The target is the putative HNH nuclease YajD: MSAQWHGWYSLPVWTGDLRPNQLMREPWCRECARRGIRTRATVVDHIQPHRGNWARFIDRDNLQSLCKSCHDRKTALEMAAEKRQNRGHF

The starting nanobody, numbered sequentially rather than by an antibody scheme: QVQLQESGGGLVQAGGSLRLSCTVSGRALSTGAMGWFRQAAGKGREFVAAMDLGIGATYHTDSVKGRFTISKDSAKNTMYLQMNSLKPEDTAVYYCAHSPLVLAPYLPSLYDNWGQGTQVTVSS

All structures and effects on binding described here come from computation, not experiment.

## Mutant 1: Y59→F

Y59→F vs. the starting design, our first template: a tie in predicted binding. In CDR2, Y59 hydrogen-bonds to target R30 and rests against I47. Phenylalanine meets target Q48 and N62 instead, while binder F47 loses touch with Q48. The gains and losses seem to cancel, and the template stays.

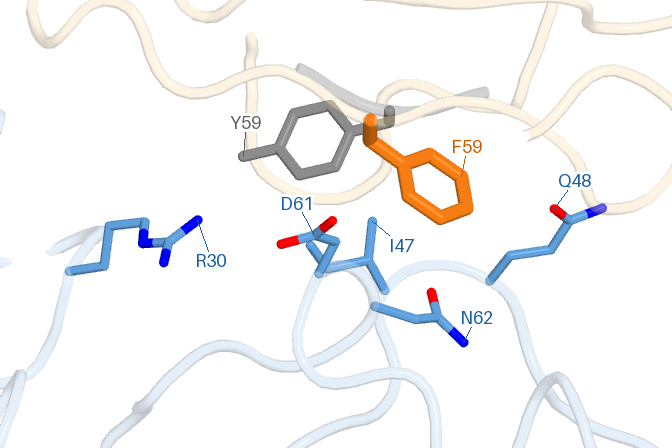
Y59→F near target R30, I47, Q48 and N62, with the old side chain gray, the new one orange and target residues blue. Only one of the repeated predictions is pictured each time, with dashes for its possible hydrogen bonds; the text follows the consensus of the predictions, so the two can differ.

## Mutant 2: I55→L

Summary for I55→L: a neutral change in the prediction, so it is not kept. Either isomer at this CDR2 position leans on target R30, which suggests that the branching matters little here.

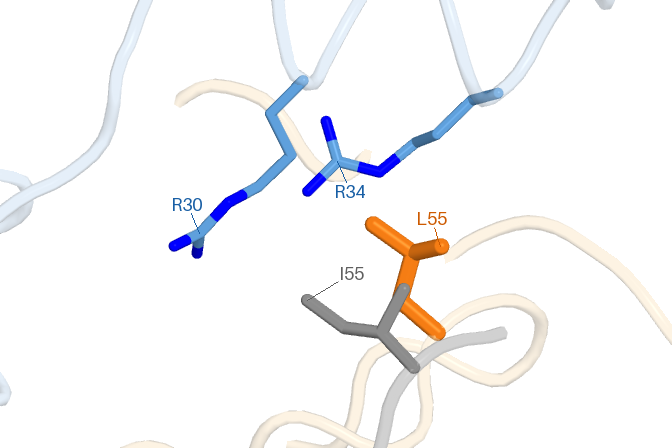
I55→L beside target R30 and R34.

## Mutant 3: A28→T

Here A28→T is examined, and predicted binding is unaffected. Neither residue makes lasting contact with the target from this CDR1 position, and alanine stays.

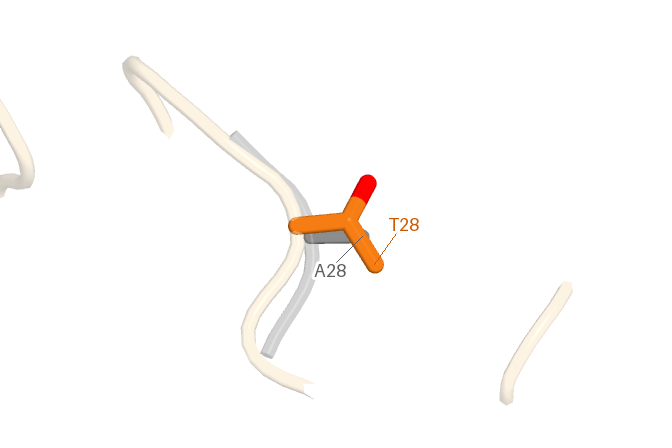
A28→T, with no target residue near enough to draw.

## Mutant 4: Y106→F

Swapping in Y106→F is expected to leave a much weaker binder. The CDR3 ring still lies against target I47, Q48, P49 and E78, but its hydrogen bond to E78 is gone, as is the one from binder L103's backbone to target Q64. The hydroxyl may help position the whole loop.

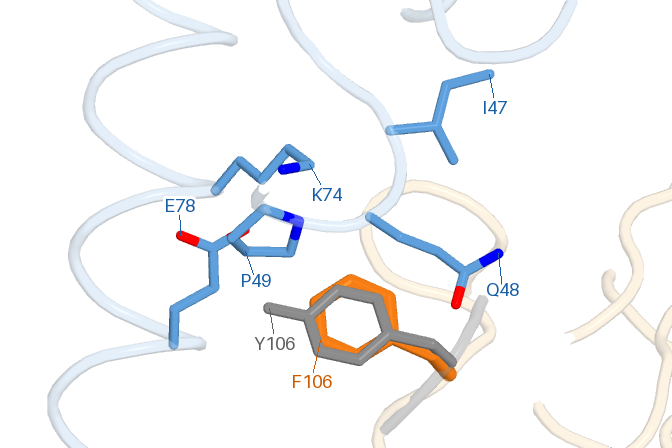
Y106→F among target I47, Q48, P49 and E78.

## Mutant 5: L103→K

L103→K vs. the template: a large predicted advantage to the template. In CDR3, L103 nestles among target E31, L66, R73 and K74. The lysine mutant cannot be placed reliably, so its contacts are unknown, but a positive charge beside R73 and K74 is plausibly unwelcome.

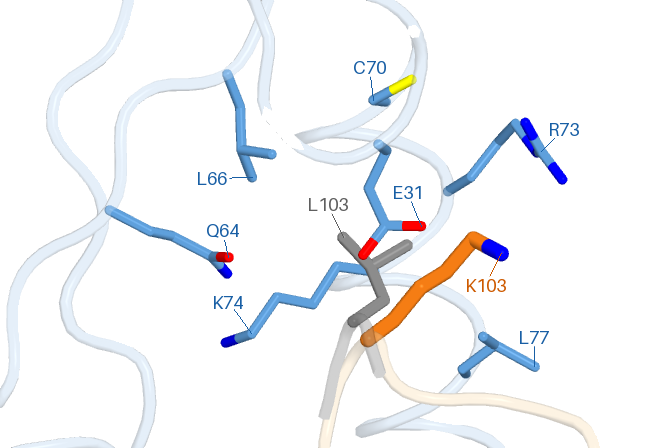
L103→K with target E31, L66, R73 and K74.

## Mutant 6: V102→I

Summary for V102→I: a predicted setback. Both side chains touch target R34 from CDR3, so the contacts do not explain the loss.

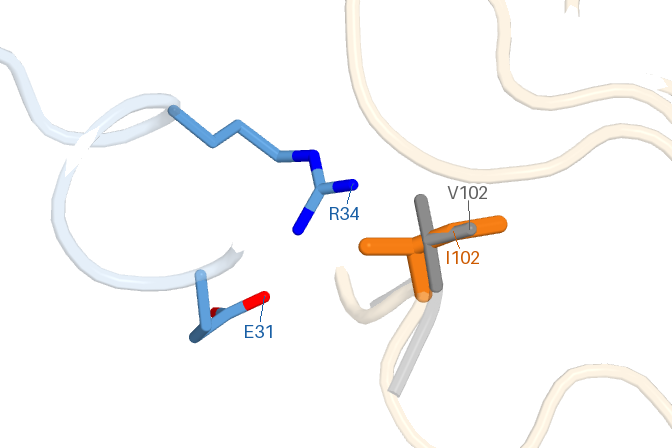
V102→I next to target E31 and R34.

## Mutant 7: Y106→L

Here the edit is Y106→L, and modelled binding is greatly diminished. No dependable bound arrangement emerges. Leucine lacks both the flat ring that covers target I47, Q48 and P49 and the hydroxyl that reaches E78, and either loss could contribute.

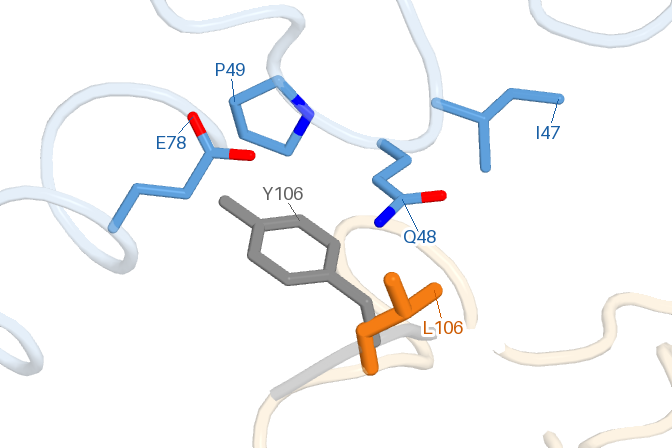
Y106→L facing target I47, Q48, P49 and E78.

## Mutant 8: L103→A

Swapping in L103→A is predicted to weaken binding sharply. Alanine still touches target E31 and K74, and its backbone hydrogen-bonds to E31 and Q64, but it no longer reaches L66 or R73. Backbone bonds apparently cannot replace leucine's nonpolar bulk.

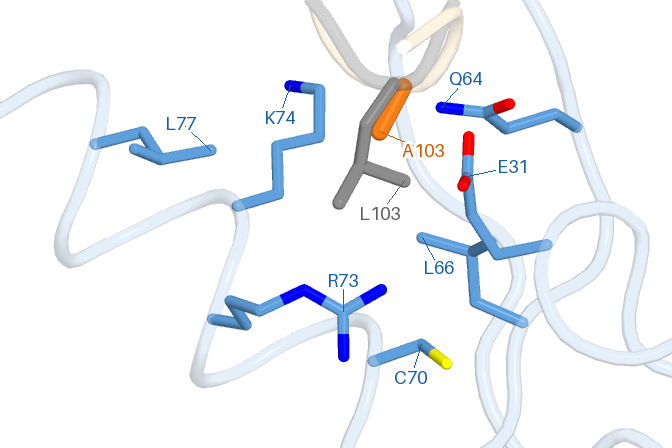
L103→A amid target E31, Q64, L66, R73 and K74.

## Mutant 9: L107→R

L107→R vs. the template: the prediction strongly favors the template. L107 in CDR3 sits against E78 and A81 on a target helix. The mutant's placement is too uncertain to say why arginine fares badly, despite the nearby acid.

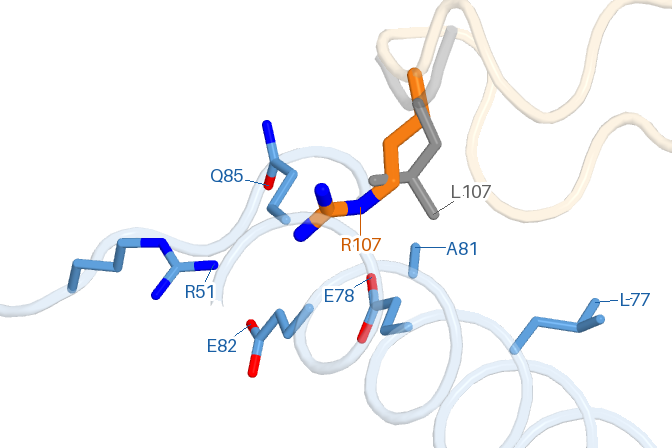
L107→R near target R51, E78, A81 and E82.

## Mutant 10: A57→S

Summary for A57→S: computed to be neutral, and not kept. Like alanine, serine only grazes target R30 from CDR2. Binder L103 loses its backbone bond to target Q64, so losing that bond need not be costly.

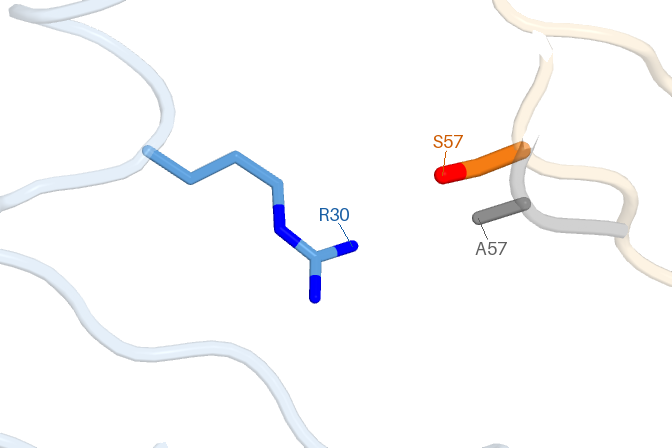
A57→S beside target R30.

## Mutant 11: L107→K

Here we examine L107→K, which greatly reduces predicted binding. Lysine keeps contact with target A81 and gains a salt bridge to E82 and a hydrogen bond to Q85, but it approaches the positive R51. Binder P108, S109 and L110 pick up contacts around target A81 and Q85, while binder L103, A104 and L110 lose their links to target Q64, K74 and L77, respectively. Repulsion and a displaced loop probably outweigh the new bonds, and might also account for the arginine result.

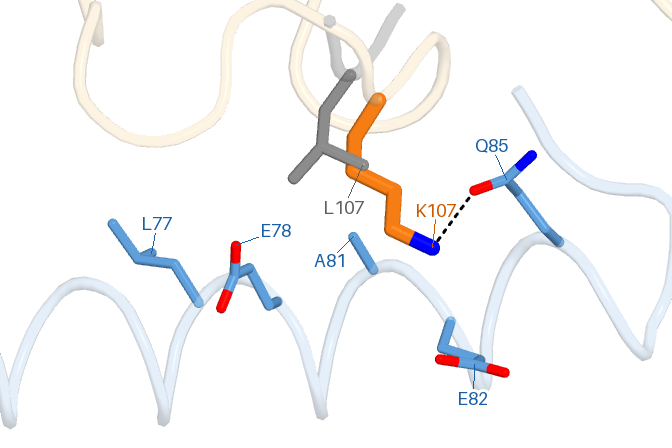
L107→K alongside target E78, A81, E82 and Q85.

## Mutant 12: A57→W

Swapping in A57→W gives a stronger predicted binder, which becomes the template. Tryptophan lies against target R30, which alanine and serine only skim, and a broad aromatic face generally suits arginine. Binder Y59 also trades its hydrogen bond to R30 for one to target Q48 and gains contact with target D61, while binder F47 leaves Q48. Part of the benefit may therefore be indirect.

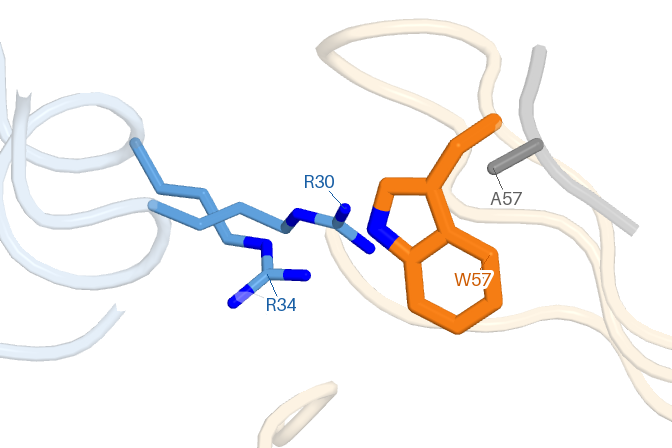
A57→W with target R30 and R34.

## Mutant 13: Y59→L

Y59→L vs. the W57 template: predicted advantage to the mutant, which is carried forward. Tyrosine here touches target I47, Q48, D61 and N62, hydrogen-bonding to Q48 and N62. Leucine keeps only the packing with I47 and N62.

Its neighbors may supply the gain. Binder F47 returns to target Q48, and binder D62 adds a hydrogen bond to target N53 and close contact with R56, although binder D52 fits less snugly against target R34. The smaller side chain perhaps lets the framework settle closer.

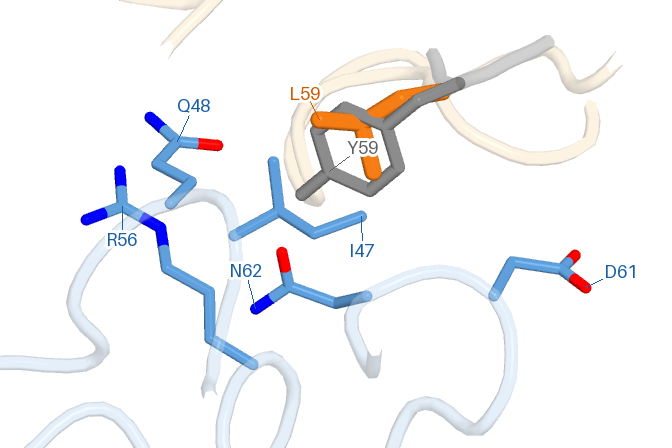
Y59→L among target I47, Q48, R56, D61 and N62.

## Mutant 14: Y106→F

Summary for Y106→F, now alongside W57 and L59: a computed setback. The ring contacts again survive, while the hydrogen bond to target E78 and binder L103's bond to target Q64 disappear. Binder K65 newly touches target D61, which seems insufficient compensation.

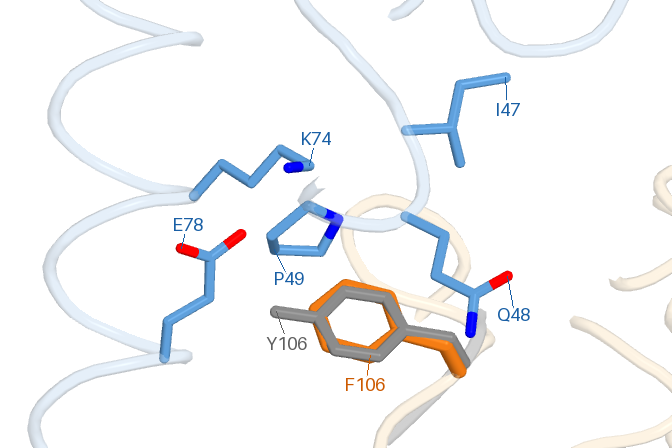
Y106→F with target I47, Q48, P49, K74 and E78.

## Mutant 15: A28→T

Here A28→T is tried on the current template, and modelled binding is essentially unchanged. The position still has no steady partner on the target, and the edit is dropped.

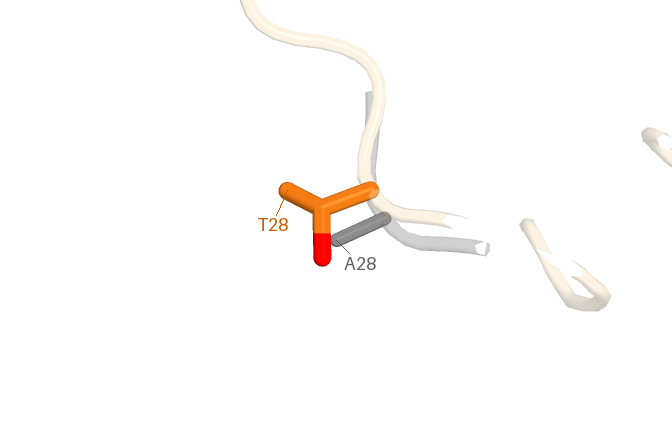
A28→T, too far from the target for any of its residues to appear.

## Mutant 16: D52→G

Swapping in D52→G is expected to strengthen binding, and the edit joins the template. It removes a CDR2 salt bridge to target R34, and glycine makes no lasting contact itself. However, R34 now hydrogen-bonds to the backbone of binder P100, and target Q48 engages binder L59 and the backbone of H60. Binder I55, T61 and D62 lose their links to target R30, Q48 and N53, respectively. One reading is that removing the side chain frees R34 and allows a better overall fit.

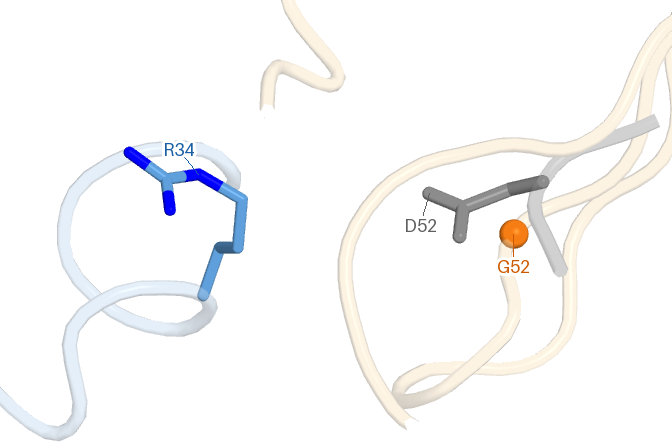
D52→G next to target R34.

## Mutant 17: L103→N

L103→N vs. the template: predicted advantage to the template. Asparagine retains contact with target E31 and the backbone bond to Q64, and it hydrogen-bonds to the backbone of C70. It gives up leucine's packing against target L66, C70, R73 and K74, again suggesting a pocket that prefers nonpolar bulk.

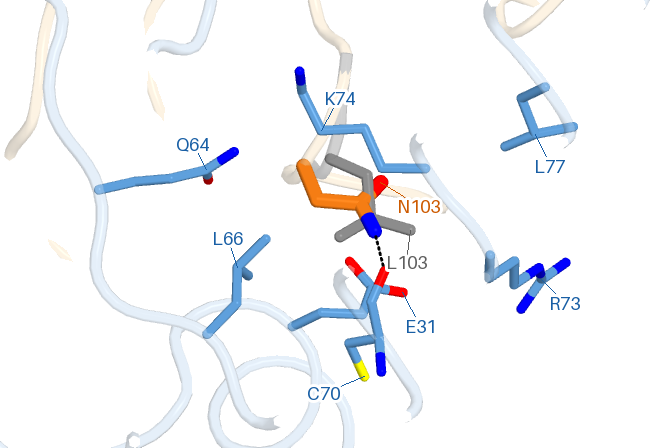
L103→N amid target E31, Q64, L66, C70, R73 and K74.

## What the predictions favor

The best design carries D52→G, A57→W and Y59→L: QVQLQESGGGLVQAGGSLRLSCTVSGRALSTGAMGWFRQAAGKGREFVAAMGLGIGWTLHTDSVKGRFTISKDSAKNTMYLQMNSLKPEDTAVYYCAHSPLVLAPYLPSLYDNWGQGTQVTVSS

It is predicted to bind far better than the start, with a confidently modelled interface.

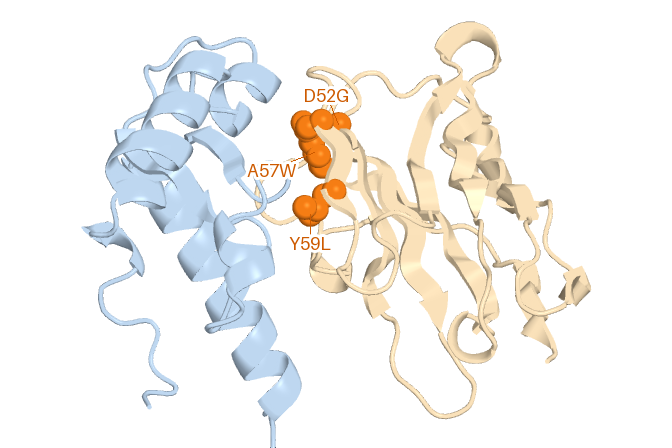
The final complex, with the target pale blue, the binder pale orange and the changed side chains as orange spheres.

The predictions favor keeping the binder's CDR3 anchors. Position 103 wants leucine's nonpolar bulk in the pocket by target L66. Position 106 wants tyrosine, with its ring over target I47, Q48 and P49 and its hydroxyl on E78. Position 107 does best with leucine against target E78 and A81, and valine is preferred to isoleucine at 102.

In CDR2, they favor a large aromatic at 57 against target R30 and, with that in place, leucine at 59 and then glycine at 52. Framework D62 and K65 keep salt bridges to target R56 and D59, though no mutant tests them.

The computed results argue against positive charges at binder 103 or 107, a small or polar residue at 103, and removing the hydroxyl at 106. They also caution against judging an edit by its salt bridges alone, since L107→K gains one and fares much worse, while D52→G loses one and fares better.